# Side-chain swaps in a minibinder against ribosomal protein uL23

The target was the archaeal large ribosomal subunit protein uL23.

Target sequence: MFVLYPLTSEKSVLGIEKDNKMVFAVTMNATKPDIKKEIERDYGERVVKVTVCITTEGNKKAFVLFERPGAAADLAAKLKVI

Starting binder sequence: SLERIREILEEFRQAVAFQIRMFRRRLREIIEEGKNVVEKIREATRVFIDNLRQVVEISVNRLRLEIERIERNN

The two are predicted to dock like this:
């Protein structure tokens, strides 16, 4: 399992609506294909692109762009209900 | 700053909650499938514990770095 949790900051939430993107914390050994496969398997939405970065704190995060318009918003609603 | 520490702790809480939800979902799927239930539950539990450990490690490292930054500025 490579995807640890979705990021829910205000900046990440703005990207959901404006860019159809979600941001996840991922394991350091996660590759872009690994993240794409896991997201598509677990959430049922097609992924166009994954970009990754290492934060200044040494943690990896992934920016996931979805194919279907509105997919990020729908998924965020399903995942952020706690 | 204290505000950044609060943000780190809240993100940790949300990360743990997410891991618990994913673990519960996986257990439900295993039970509904009904094949190799004991072995699959054992494996899912191992994965869950490992993922929690990584979530904790992320949060502890972020807290440590923030504390070091505060100490450096005093």
């Amino acid at each position: 399992m490579f995807v640890l949790y979705p990021l829910t900051s205000e900046k990440s939430v703005l990207g959901i609506e404006k860019d159809n993107k979600m941001v996840f914390a991922v394991t350091m050994n996660a590759t872009k294909p690994d993240i794409k496969k896991e997201i598509e398997r677990d959430y049922g939405e097609r992924v166009v692109k994954v970009t990754v970065c290492i934060t200044t704190e040494g943690n990896k995060k992934a920016f996931v762009l979805f194919e279907r318009p509105g997919a990020a918003a729908d998924l965020a609603a399903k995942l952020k209900v706690i | 700053s204290l505000e950044r520490i609060r943000e780190i702790l809240e993100e940790f809480r949300q990360a743990v909650a997410f891991q618990i939800r994913m673990f519960r979902r996986r257990l439900r799927e295993i039970i509904e499938e009904g094949k190799n239930v004991v072995e699959k539950i054992r494996e899912a539990t191992r994965v869950f514990i490992d993922n929690l450990r990584q979530v904790v490690e992320i949060s502890v490292n972020r807290l440590r770095l923030e504390i070091e930054r505060i100490e450096r500025n005093n």

All structures and binding changes here were computed by a model rather than measured.

## Round 1: Ile58→Ser

Ile58, in the binder's second helix, rested against target Asn59. With serine there, predicted affinity decreased sharply, and the starting design remained the reference, the best so far. The model could not place the variant reliably. A small polar side chain probably could not replace isoleucine's nonpolar bulk.

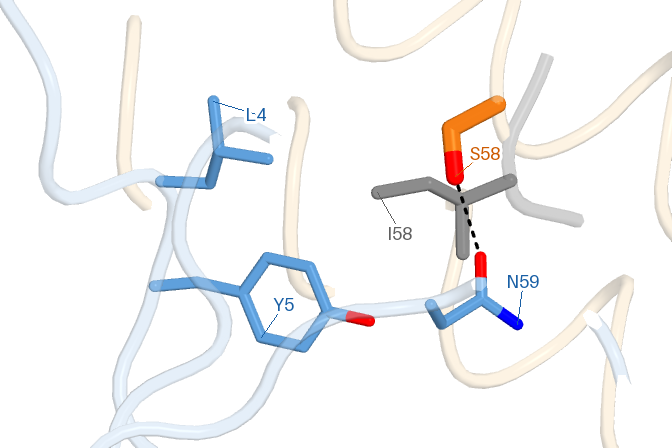
Ile58→Ser, with the old side chain gray, the new one orange, and target Leu4, Tyr5 and Asn59 blue. Each close-up shows one of several predicted models, with close polar atoms joined by dashes; the text goes by what most predictions agree on, which may be fewer bonds.

## Round 2: Asn51→Leu

Asn51, also in the second helix, lay against target Met1 and Leu4. The leucine variant came out far ahead in the prediction and became the reference. Leu51 touched the same two residues, so the gain likely came from matching greasy neighbors with a hydrocarbon in place of an amide, which is costly to bury.

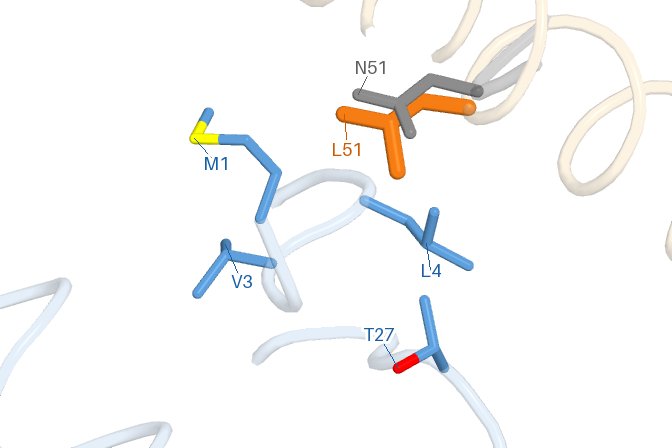
Asn51→Leu beside target Met1, Val3, Leu4 and Thr27.

## Round 3: Val55→Met and Leu65→Asn

In the binder's second helix, Val55 contacted target Tyr5 and Leu65 contacted target Glu57. The double swap was much less likely to bind, by the model, and was dropped. No dependable pose emerged. Methionine may have crowded Tyr5, or asparagine may have given up useful packing.

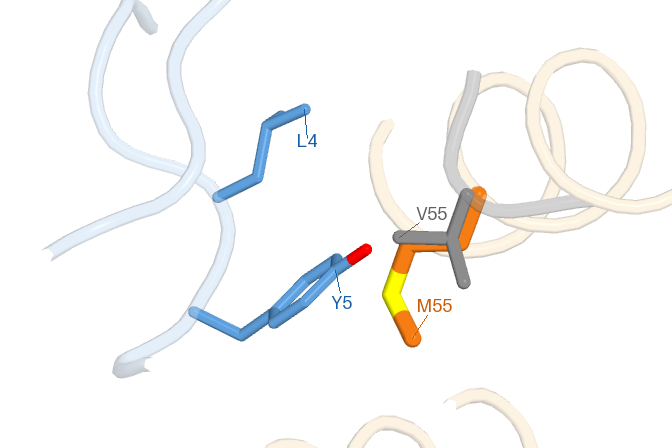
Val55→Met near target Leu4 and Tyr5.

## Round 4: Phe18→Met and Leu65→Arg

Phe18, in the binder's first helix, nestled among target Leu4, Tyr5, Pro6 and Leu79, while Leu65 met target Glu57. Predicted affinity fell steeply, and the reference stood. The variant's placement was uncertain. Losing a broad aromatic ring was a plausible cause, though neither swap was tested alone.

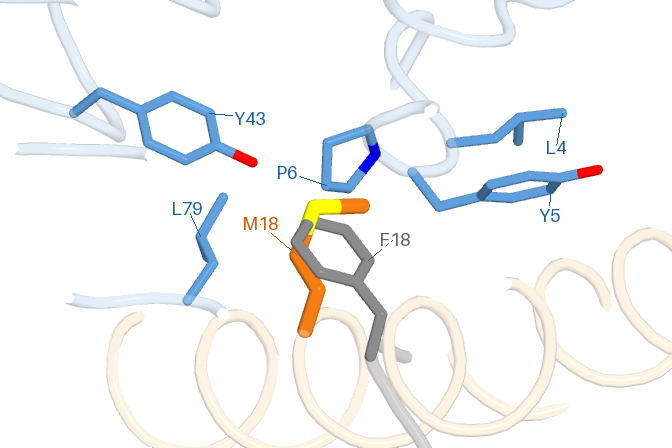
Phe18→Met among target Leu4, Tyr5, Pro6, Tyr43 and Leu79.

## Round 5: Phe18→Tyr

This swap added a hydroxyl to the binder ring lying among target Leu4, Tyr5, Pro6 and Leu79. Predicted affinity was essentially unchanged, so phenylalanine stayed. Tyr18 kept those neighbors and also touched and hydrogen-bonded to target Tyr43. The bond may only have repaid the cost of stripping water from the hydroxyl.

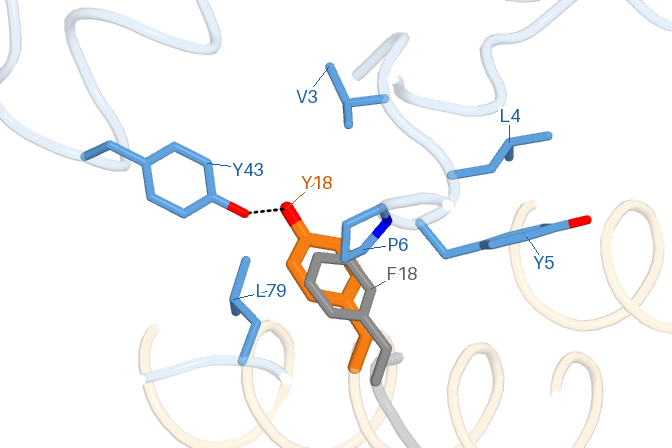
Phe18→Tyr with target Leu4, Tyr5, Pro6, Tyr43 and Leu79.

## Round 6: Met22→Lys

Met22, in the first helix, leaned on target Tyr43. Predicted affinity increased with lysine, which joined Leu51 in the reference. Lys22 lay along target Met1, hydrogen-bonded to the backbone of Val3 and formed a salt bridge with Glu38. A long chain with a positive tip apparently suited this mix of nonpolar and acidic surface. Elsewhere, binder Phe18 gained contact with target Val3, while binder Glu11 lost target Tyr5 and binder Arg62 no longer pressed against target Glu57.

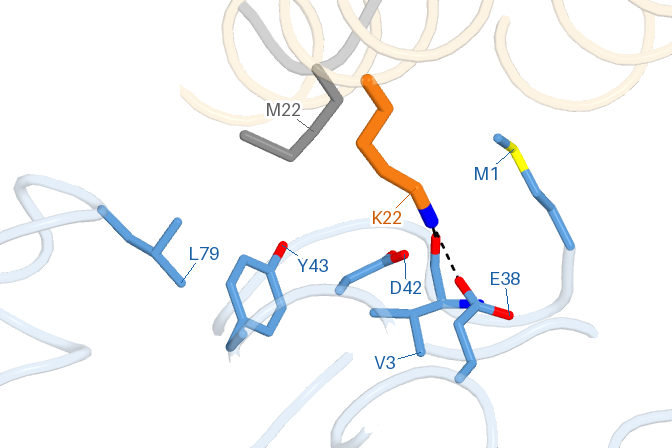
Met22→Lys near target Met1, Val3, Glu38 and Tyr43.

## Round 7: Ile58→Val

Valine trimmed one carbon from the binder side chain touching target Asn59. The variant came out far behind in the prediction and was set aside. Val58 still reached Asn59, and binder Arg4 and Arg62 gained contacts with target Glu57, but binder Leu51 lost target Leu4. Isoleucine's full length may have helped seat the second helix.

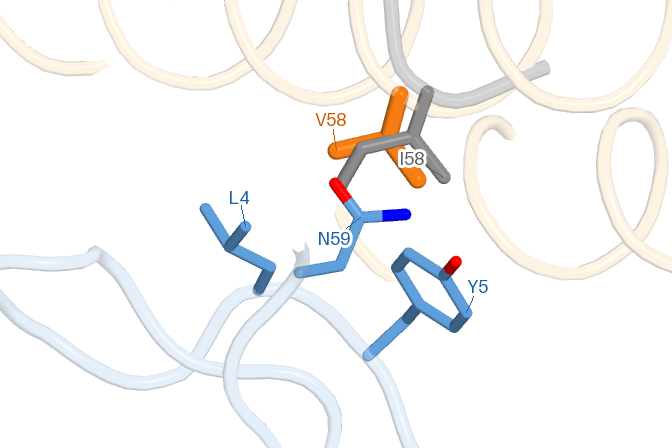
Ile58→Val beside target Leu4, Tyr5 and Asn59.

## Round 8: Glu11→Leu and Gln14→Ile

In the reference, these two first-helix residues only grazed target Thr8. The pair of swaps made the design less likely to bind, by the model, and neither was kept. Leu11 settled against target Tyr5, Ile14 still just brushed Thr8, and binder Leu65 lost target Glu57. This edge of the site perhaps suited polar side chains, although either swap could have been responsible.

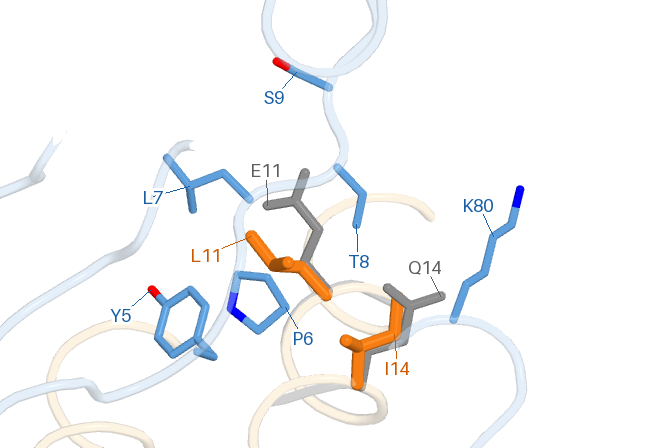
Glu11→Leu and Gln14→Ile near target Tyr5, Leu7, Thr8 and Lys80.

## Round 9: Phe18→Tyr alongside Lys22

With Lys22 in the binder, Phe18 touched target Val3 as well as Leu4, Tyr5, Pro6 and Leu79. This time tyrosine decreased predicted affinity, and the reference held. Tyr18 again hydrogen-bonded to target Tyr43 but did not touch Val3, while Lys22 gained a salt bridge to target Asp42. Giving up the Val3 contact, which the earlier reference lacked, might explain why a previously neutral swap now had a cost.

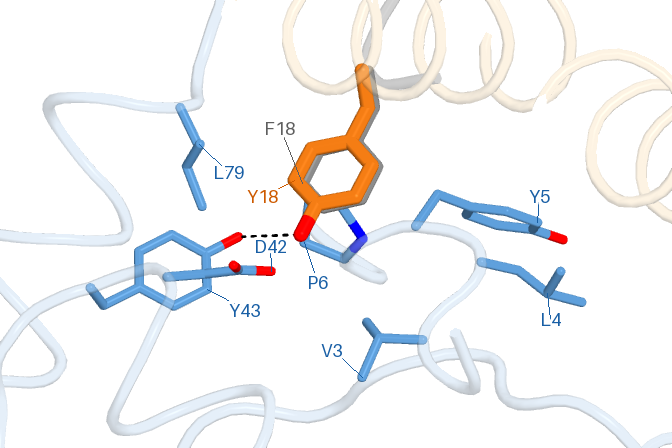
Phe18→Tyr with target Val3, Tyr5, Asp42, Tyr43 and Leu79.

## Round 10: Phe18→Ser and Ile58→Asn

Binder Phe18 covered target Val3 through Pro6 and Leu79, and binder Ile58 met target Asn59. The prediction put this variant far behind, and it was discarded. The model found no convincing arrangement for the complex, probably because both helices had lost nonpolar surface at once.

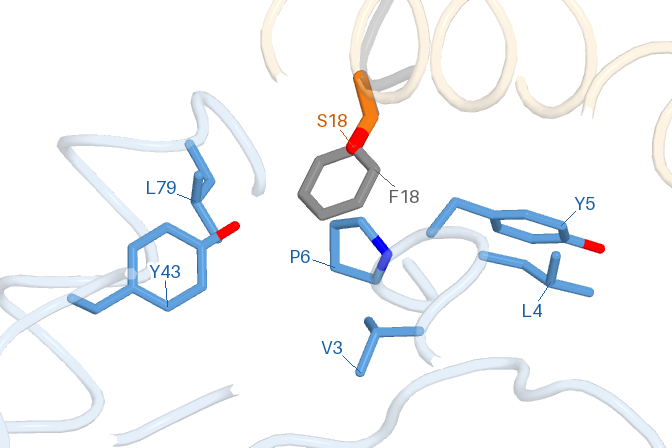
Phe18→Ser, laid onto the reference pose, among target Val3, Leu4, Tyr5, Pro6 and Leu79.

## Round 11: Arg21→Trp and Ile58→Gln

Arg21, in the first helix, made only glancing contact with target Leu79, while Ile58 sat against target Asn59. A large decrease in predicted affinity left the reference in place. Trp21 reached target Tyr43 and Ile82, Gln58 still touched Asn59, and binder Arg4 and Arg62 gained contacts with target Glu57. These contacts did not explain the loss, though the earlier swaps at position 58 cast suspicion on glutamine.

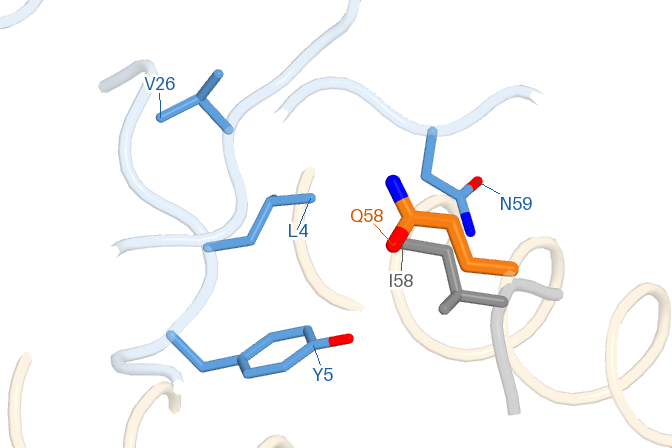
Ile58→Gln near target Leu4, Tyr5, Val26 and Asn59.

## Round 12: Ala15→Ile

The methyl group of Ala15, in the first helix, lay against target Tyr5. By the model, the isoleucine variant was far less likely to bind, so alanine stayed. Ile15 touched target Leu4 and Tyr5, but the binder shifted. Its Glu11 and Gln14 gained contact with Tyr5, while Phe18 lost target Val3 and Lys22 lost both Met1 and Val3. The extra bulk seemingly pushed the helix out of a close fit.

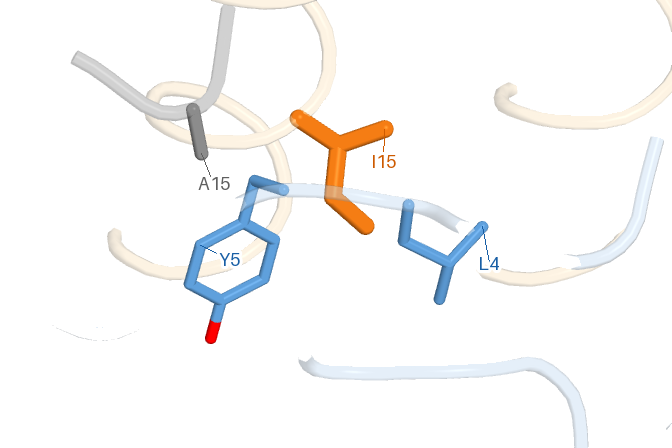
Ala15→Ile beside target Leu4 and Tyr5.

## Round 13: Leu51→Ile and Ile58→Thr

Binder Leu51 contacted target Met1 and Leu4, and binder Ile58 contacted target Asn59. Predicted affinity dropped greatly, and neither swap was carried forward. There was no trustworthy pose to inspect. Threonine, like valine, shortened position 58 and may have been enough to cause the loss, leaving the effect of Ile51 unknown.

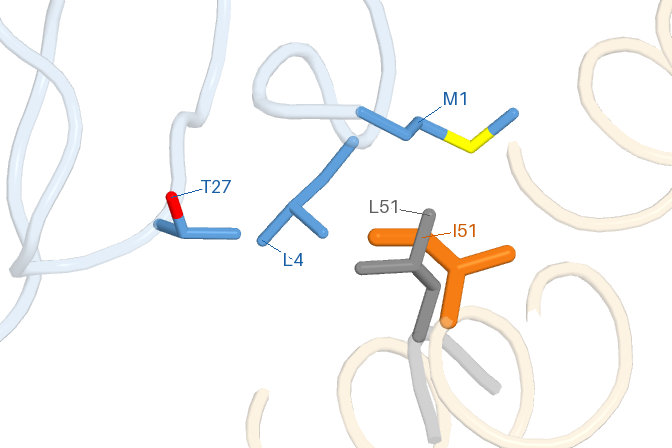
Leu51→Ile near target Met1, Leu4 and Thr27.

## Round 14: Ala15→Met and Leu65→Arg

Binder Ala15 touched target Tyr5, and binder Leu65 touched target Glu57. This combination came out behind in the prediction and was not kept. Met15 stayed on Tyr5, and Arg65 added a salt bridge with Glu57. Binder Arg62 gained a hydrogen bond to Tyr5, but binder Val55 lost contact with it. Crowding around that ring would fit both swaps at position 15, though Arg65 may have contributed.

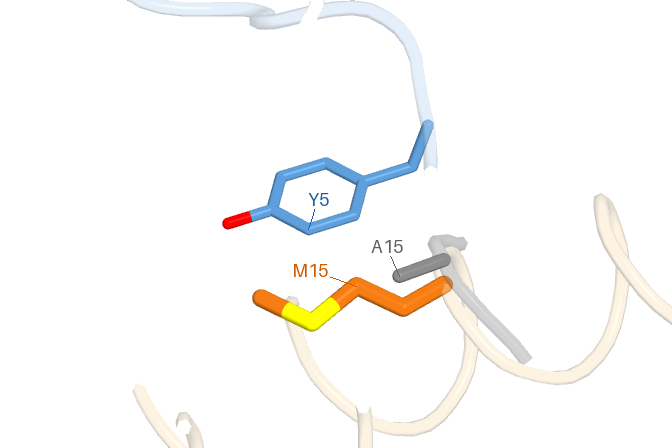
Ala15→Met against target Tyr5.

## Round 15: Gln54→Tyr

Gln54, in the second helix, rested on target Leu4. Tyrosine lowered predicted affinity by a wide margin, and the reference was retained. Tyr54 kept Leu4, reached target Thr27 and hydrogen-bonded to the backbone of Met28. Binder Lys22 and Arg62 also gained contacts, while Phe18 lost target Val3. The contacts offered no clear reason for so large a decrease.

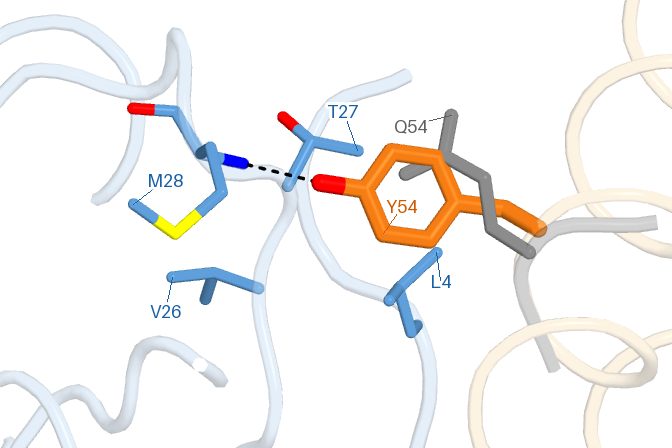
Gln54→Tyr with target Leu4, Val26, Thr27 and Met28.

## Round 16: Lys22→Arg and Ile67→Leu

Binder Lys22 engaged target Met1, the Val3 backbone and Glu38, whereas Ile67, in the second helix, had no lasting contact with the target. Predicted affinity increased, and this variant became the reference. Arg22 kept lysine's partners, and Leu67 likewise stayed off the interface. Binder Arg4 regained a salt bridge with target Glu57 and binder Glu11 returned to target Tyr5, while binder Phe18 and Gln19 lost contacts with Val3. Arginine's broader charged group may have bridged its partners better, but an indirect effect of Leu67 could not be excluded.

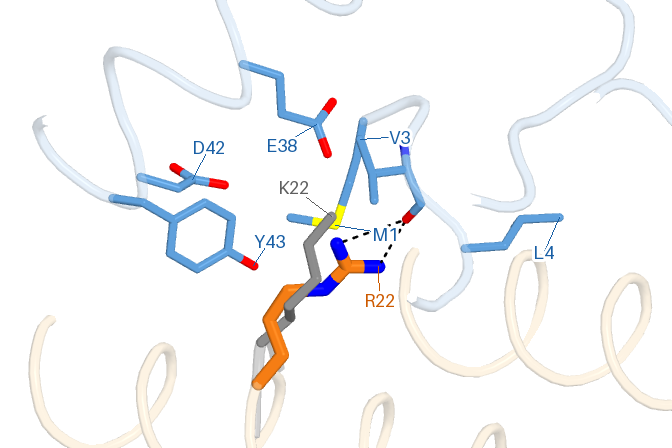
Lys22→Arg near target Met1, Val3, Glu38 and Asp42.

## The final design: Met22→Arg, Asn51→Leu and Ile67→Leu

The round 16 design was the best overall and came out far ahead of the start in the prediction, with a confidently modelled interface.

Final binder sequence: SLERIREILEEFRQAVAFQIRRFRRRLREIIEEGKNVVEKIREATRVFIDLLRQVVEISVNRLRLELERIERNN

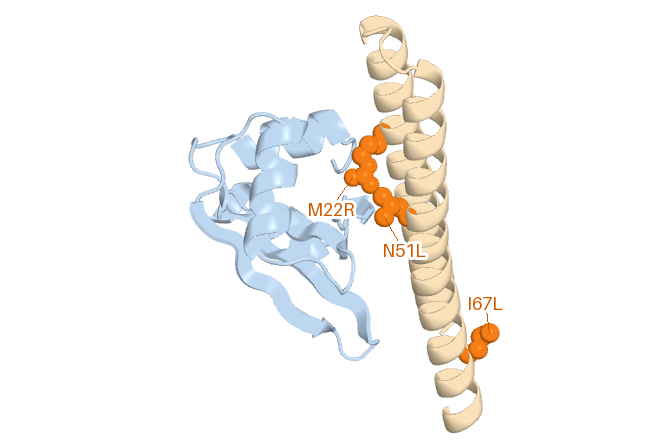
The final complex, with the target pale blue, the binder pale orange, and binder Arg22, Leu51 and Leu67 as orange spheres.

## What the predictions favored

The predictions favored nonpolar cover for the target's N-terminal stretch: phenylalanine at binder position 18 over Leu4, Tyr5, Pro6 and nearby Leu79, leucine at 51 against Met1 and Leu4, and a small alanine at 15 beside Tyr5, which binder Val55 also touched. Position 58 did best with isoleucine against target Asn59. Position 22 favored a long, positive side chain reaching target Glu38 and the Val3 backbone. Around this core, polar binder residues Glu11 and Gln14 met target Tyr5 and Thr8, and Arg4 and Arg62 paired with target Glu57.

The changes to avoid, by the model, were shorter or more polar residues at 58, added bulk at 15, tyrosine at 54 and, on evidence from paired swaps only, removing the ring at 18 or making both 11 and 14 nonpolar. An extra hydrogen bond or salt bridge did not reliably raise predicted affinity, especially when existing packing was lost.